A binder for the archaeal polymerase beta nucleotidyltransferase domain-containing protein faces a chemically mixed surface. The site spreads over helices, loops and a short strand, with leucines and isoleucines lying among charged and polar groups. The problem is to cover the nonpolar parts without taking water from polar atoms and leaving them unpartnered.

The target sequence is: MDIVKYYRATSREKENILNKIKAYVSCKEEILIAIVYGSFIRRDFFRDIDLAVYTGGLILDPLRFESMLCLDLSKIAKVPVDAKVIDDAPVRFKLKILSEGIVIYEKKAGIYALYLKEVIGDHQDIEIKYKSYCKENDQN

The starting design, a 65-residue minibinder with two helices, is: SKKEKEEIFEEEIKEHVELQKELYKAFLEWQAGPDDEEKNKKFKEAAKKVATKLFELLKEYLEEQ

Predicted structure:
């Protein structure tokens, strides 16, 4: 990266940006949850807007969908938007987003609760398998 | 019991969902008055509660398997 541009937004500008993002994602049938994370929500200066979207596993081409979101939302926000479909993201990344992000859109009440259960269950399965492997290899 | 553990888990999930709603509200209030030290403090506290509750959920669920 030869040059990194930082943006600074007033409270009204950030609120307007979030309203535009929320309106856009609510028009996308495929998007069930949208979460904003990163420096945009923590400080008044930032490089981009980090957006995670959950689609319930129904997107056949996540990279194409992400590219469309990035292009459309960056034009609307006038700041680079880094959109990621998190359906198949590593569990550790999903947990980071859930702990550090702000849920700005939920298509229907209850979807976020179900998604949280899924992510926690996936984490537990990984940890149980790791513990079993360690015990099998450690005979005292 | 398994039923009892599932009921506790459901209540902890609901608490985290409510904390996320509180975080969004606190964020919007802070953005409406960004120089307000009290609103900034409330936002940071709400963010910490969300992160802490998720960590507690992960720890408790693993330990009670």
């Amino acid at each position: 990266m030869d040059i990194v541009k930082y943006y600074r937004a007033t409270s009204r500008e950030k609120e307007n940006i979030l309203n535009k993002i929320k309106a856009y994602v609510s028009c996308k049938e495929e998007i069930l949850i949208a979460i904003v994370y990163g420096s945009f929500i923590r400080r008044d200066f930032f490089r981009d807007i980090d957006l995670a979207v959950y689609t319930g596993g129904l997107i056949l081409d996540p990279l194409r969908f992400e590219s469309m979101l990035c292009l459309d939302l960056s034009k609307i926000a006038k700041v680079p938007v880094d959109a990621k479909v998190i359906d198949d993201a590593p569990v550790r990344f999903k947990l980071k987003i859930l702990s550090e992000g702000i849920v700005i859109y939920e298509k229907k009440a209850g979807i976020y609760a179900l998604y949280l259960k899924e992510v926690i269950g996936d984490h537990q399965d990984i940890e149980i398998k790791y513990k079993s492997y360690c015990k099998e290899n450690d005979q005292n | 019991s398994k039923k009892e553990k599932e009921e506790i888990f459901e209540e902890e999930i609901k608490e985290h969902v409510e904390l996320q709603k509180e975080l969004y509200k606190a964020f919007l209030e802070w953005q409406a008055g960004p120089d307000d030290e009290e609103k900034n403090k409330k936002f940071k506290e709400a963010a910490k509660k969300v992160a802490t509750k998720l960590f507690e959920l992960l720890k408790e669920y693993l330990e009670e398997q």

All structures and effects on binding described here come from computation, and none from measurement. Each variant is compared with the working design, meaning the best so far, which at first is the starting sequence.

The first variant changes K to E at position 44, in the binder's second helix, and predicted binding is weaker. K44 has no stable contact with the target, yet with glutamate the binder cannot be placed reliably. The charge reversal might matter indirectly, but the contacts do not explain the result.

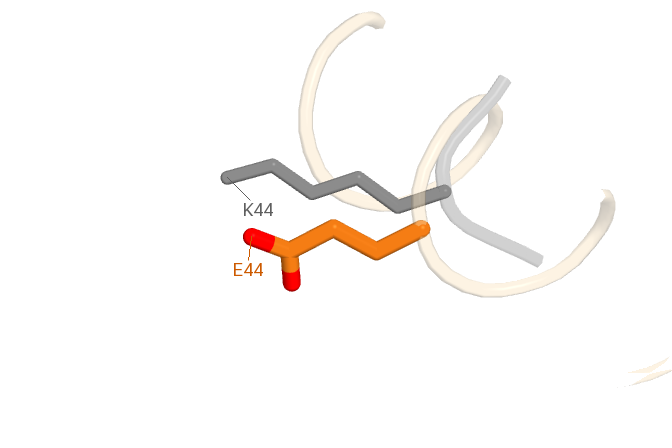
K to E at position 44, with the old side chain gray and the new one orange; target residues, otherwise blue, are too distant to appear. Each close-up shows one of several predicted models, with close polar atoms joined by dashes; a bond that most other predictions lack is treated as absent in the text.

Substituting F to K at position 27, in the first helix, makes predicted binding much weaker. The phenylalanine ring rests against the target's L18, I41 and I102, while the lysine variant has no dependable binding geometry. Three aliphatic side chains offer nothing to balance a charge, so lysine probably loses the ring's packing and is costly to bury as well.

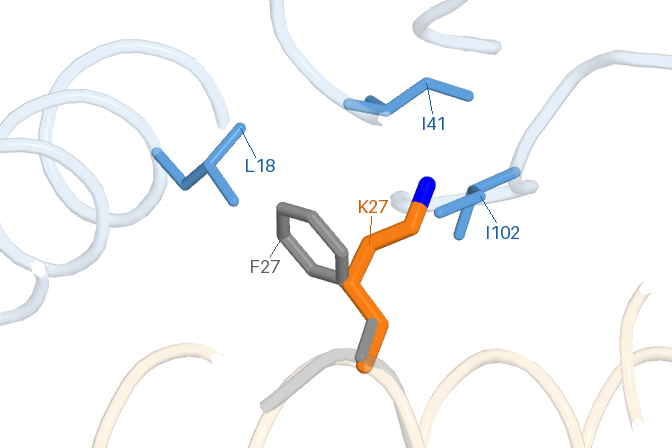
F to K at position 27, overlaid on the earlier design's pose, with target L18, I41 and I102.

Predicted binding weakens with F to M at position 9, early in the first helix. F9 lies against target K117 and I120, and with methionine the arrangement of the complex becomes uncertain. Both side chains are nonpolar, which suggests that the breadth and rigidity of the ring matter too.

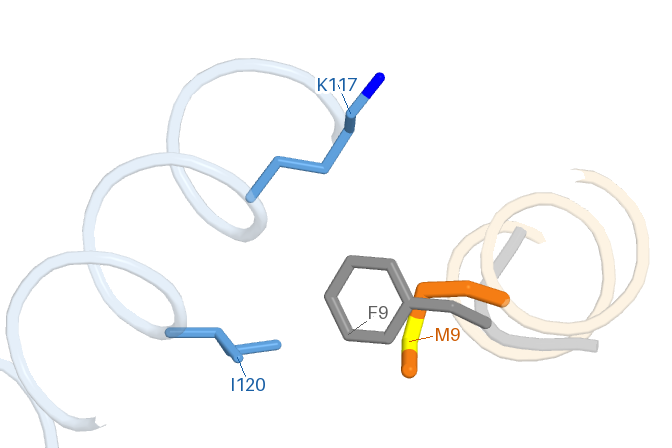
F to M at position 9, beside target K117 and I120.

In the second helix, L to S at position 58 gives weaker predicted binding. Leucine fits against the target's L95, I120 and H123, whereas serine only grazes L95, H123 and Q124. Binder A51 also loses contact with target S99. A small polar side chain seems to leave this largely nonpolar space unfilled.

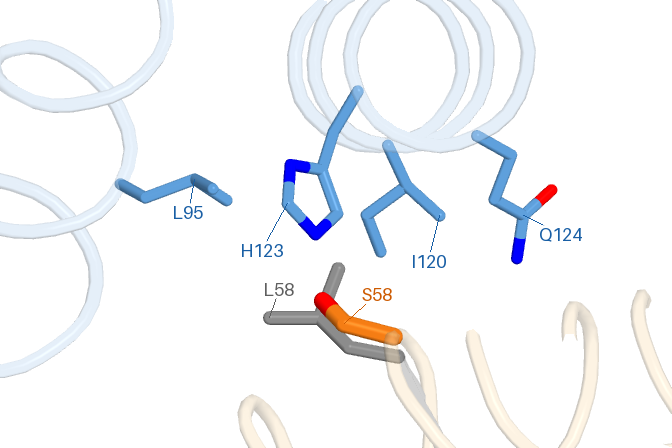
L to S at position 58, with target L95, I120, H123 and Q124.

The variant with Y to V at position 24 is predicted to bind more weakly. From the first helix, tyrosine covers I102 and I104 on the target's strand, but valine makes only glancing contact with I102 and V103. It is probably too short to span the surface that the ring covers.

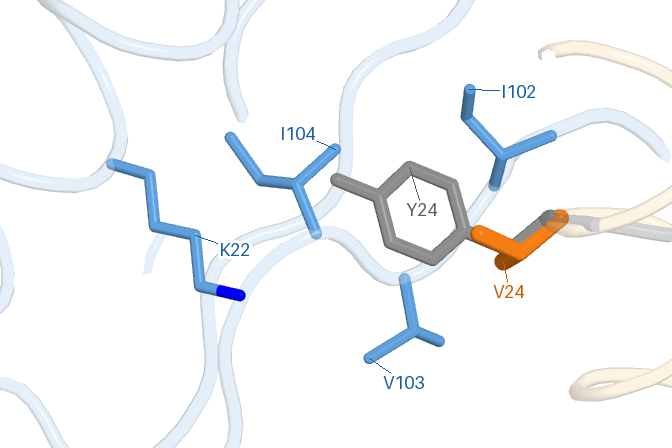
Y to V at position 24, near target K22, I102, V103 and I104.

Changing L to V at position 54, in the second helix, weakens predicted binding. Leucine meets target L98 and S99, and valine keeps only S99. Elsewhere, binder F43 loses its contact with target I102. The likely cause is reduced reach, perhaps with a shift in how the helix sits.

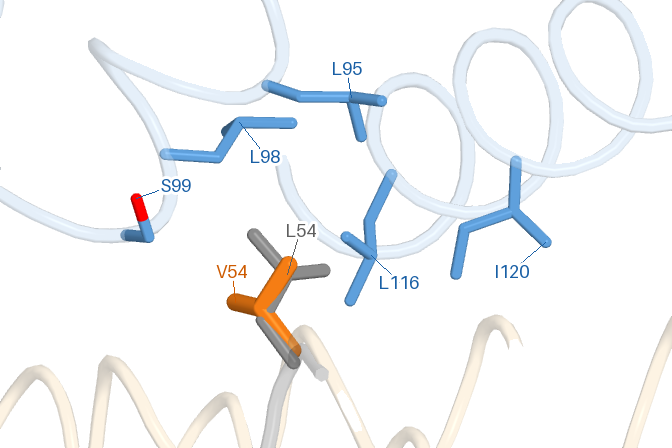
L to V at position 54, among target L95, L98, S99, L116 and I120.

With Q to T at position 20, in the first helix, predicted binding is weaker. Glutamine hydrogen bonds to the backbone of target L98, G101 and V103 while lying against V103 and Y112. Threonine retains just the Y112 contact. Glutamine's terminal amide can both donate and accept hydrogen bonds; a hydroxyl can too, but threonine apparently holds it too far from these partners.

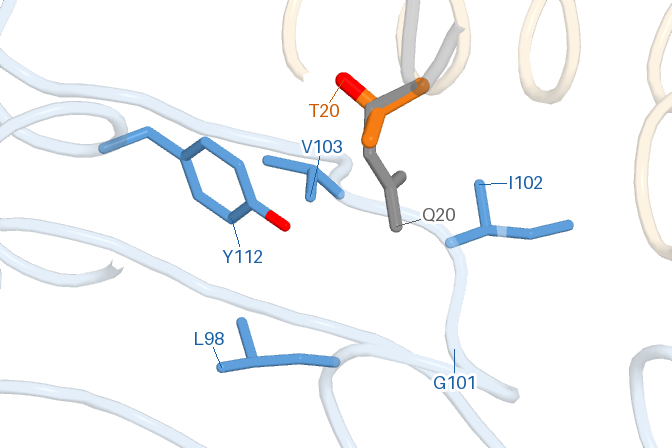
Q to T at position 20, with target L98, G101, V103 and Y112.

Another substitution there, Q to H at position 20, leaves predicted binding much weaker. The complex with glutamine's backbone hydrogen bonds gives way to one with no trustworthy placement. Histidine also has a donor and an acceptor, but they are fixed in a bulkier ring. Together, the two variants suggest that polar atoms help here only with suitable reach and orientation.

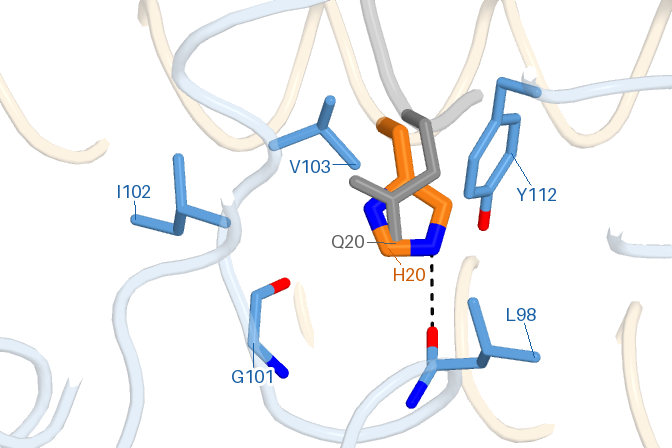
Q to H at position 20, with target L98, G101, V103 and Y112.

Changing L to N at position 58 sharply weakens predicted binding. Leucine's fit against target L95, I120 and H123 is replaced by an uncertain model. Asparagine is close to leucine in shape, so its polar amide is the likely difficulty in this setting.

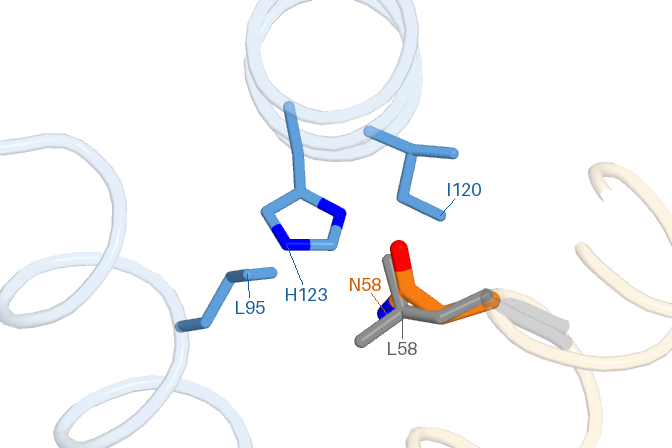
L to N at position 58, facing target L95, I120 and H123.

For A to L at position 51, in the second helix, predicted binding is far weaker. Alanine's methyl group sits against target S99, and with leucine no convincing complex emerges. Where so short a side chain already touches the target, a larger one may push the partners apart.

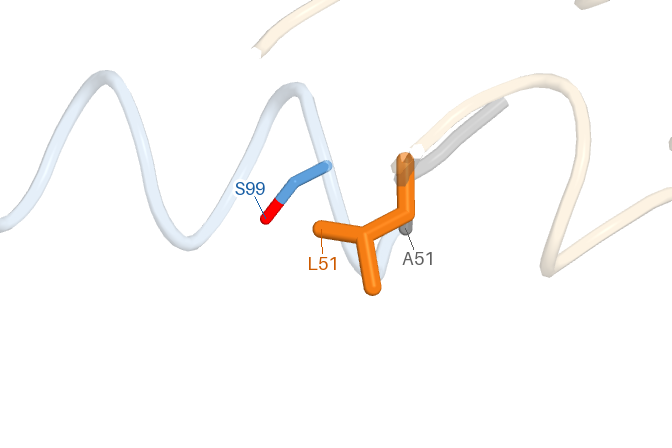
A to L at position 51, next to target S99.

The substitution F to L at position 43 yields weaker predicted binding. Phenylalanine extends from the second helix to target I102, while leucine makes no lasting contact with the target. The longer aromatic side chain seems necessary to cross this gap.

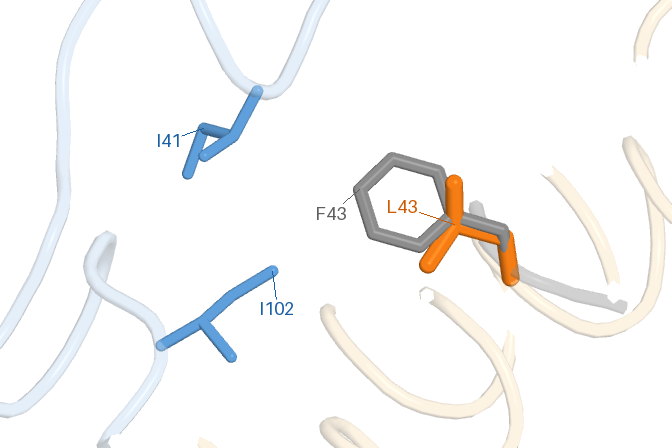
F to L at position 43, with target I41 and I102.

Predicted binding is weaker for L to V at position 58. Valine stays nonpolar, but the model no longer settles on a position for the binder, so leucine's contacts with target L95, I120 and H123 have no clear counterpart. Alongside serine and asparagine, this implies that the position needs both leucine's length and its hydrocarbon character.

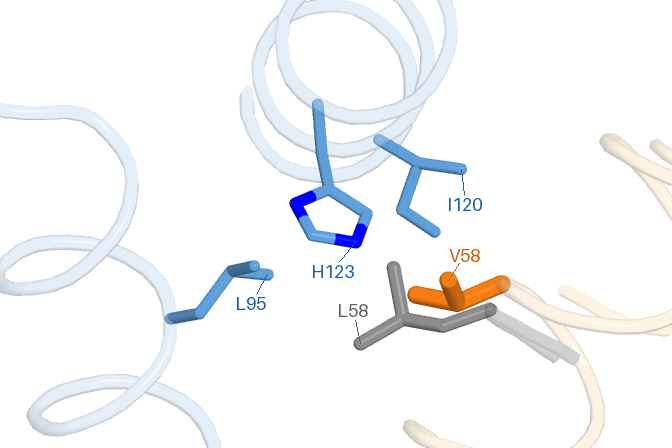
L to V at position 58, facing target L95, I120 and H123.

With Y to F at position 24, predicted binding is stronger. Phenylalanine covers target I102 and I104 as tyrosine does, so the contacts alone do not account for the gain. One inference is that the ring supplies the packing that valine lacks, while tyrosine's hydroxyl is partly shielded from water without gaining a partner. This variant becomes the working design, and F24 is carried forward.

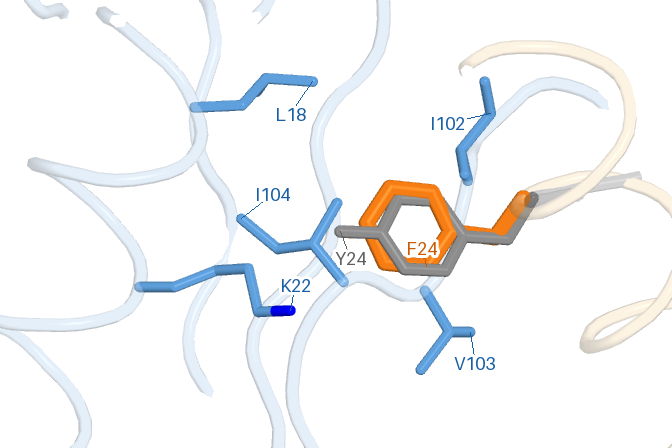
Y to F at position 24, near target L18, K22, I102 and I104.

On that background, L to N at position 23 makes predicted binding much weaker. Leucine, in the first helix, presses against target I102, whereas asparagine merely brushes G101 and I102. Binder Q20 loses its hydrogen bonds to the backbone of target G101 and V103 and gains one to Y112. New contacts from binder V50 to target S99, and from the backbone of binder Y61 to target Q124, do not compensate. L23 may therefore both cover the strand and help keep Q20 in place.

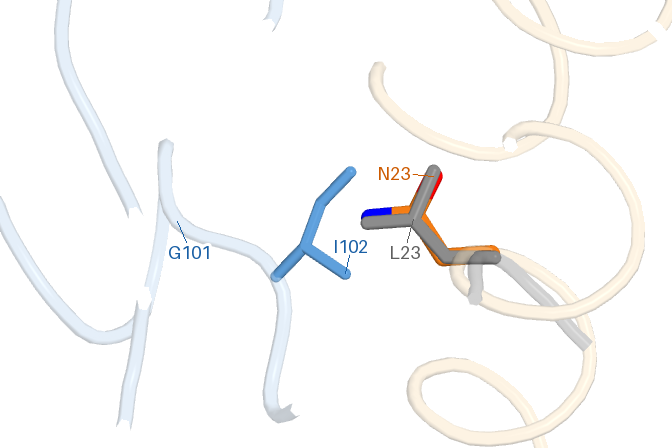
L to N at position 23, beside target G101 and I102.

Substituting L to D at position 54 greatly weakens predicted binding. In the working design this leucine touches target L95, L98 and S99, while the aspartate variant cannot be positioned with confidence. Like valine, aspartate probably fills the space poorly, and it also brings a negative charge up against two leucines.

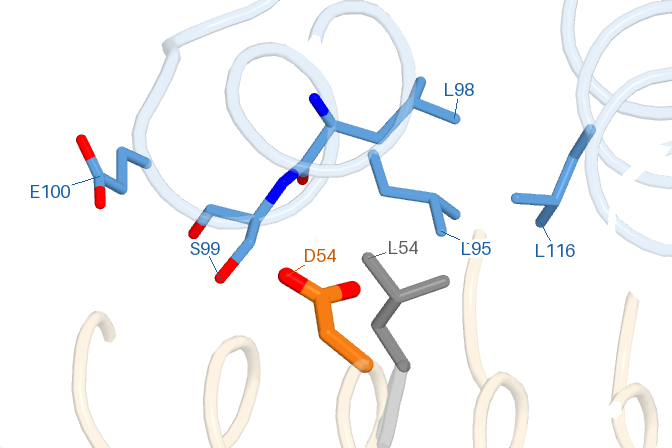
L to D at position 54, overlaid on the earlier design's pose, with target L95, L98, S99 and E100.

At the end of the first helix, A to R at position 32 strengthens predicted binding. Alanine scarcely reaches target S11, but arginine lies along target R12 and forms a salt bridge with E15. Binder Q31 trades its contacts with target S11 for a hydrogen bond between its backbone and that of R12, and binder L62 loses contact with target Q124. The salt bridge and added packing plausibly outweigh repulsion between the two nearby arginines. R32 joins F24 in the working design.

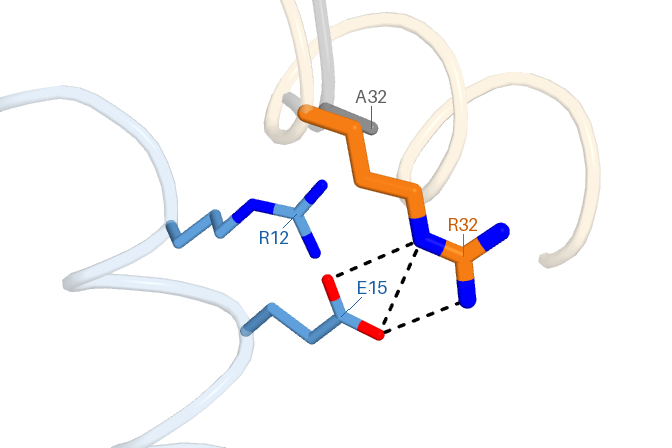
A to R at position 32, with target R12 and E15.

The best design overall combines Y to F at position 24 with A to R at position 32. Its interface is modelled with confidence, and its predicted binding is much stronger than that of the starting design.

Its sequence is: SKKEKEEIFEEEIKEHVELQKELFKAFLEWQRGPDDEEKNKKFKEAAKKVATKLFELLKEYLEEQ

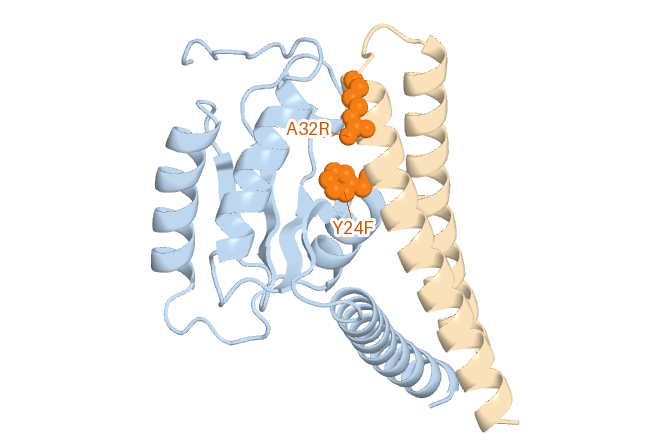
The final complex, with the target pale blue, the binder pale orange, and the substituted side chains F24 and R32 as orange spheres.

For this target, the predictions favor two nonpolar clusters flanking a precise polar contact. Binder L23 and phenylalanines at 24, 27 and 43 gather around target I102. Binder F9, L54 and L58 cover the helical surface around target L95, L98 and I120, with a ring preferred at 9 and leucine's reach at the other two. Between the clusters, glutamine at binder position 20 hydrogen bonds to the target's backbone. At the rim, arginine is favored at binder position 32, opposite target E15. Binder E10, I13, H16 and Y61 also contact the target, though their preferences are untested.

The predictions argue against shortening the cluster side chains or making them polar or charged, and against replacing the binder's Q20, putting a bulky residue in place of A51, or reversing the charge of K44.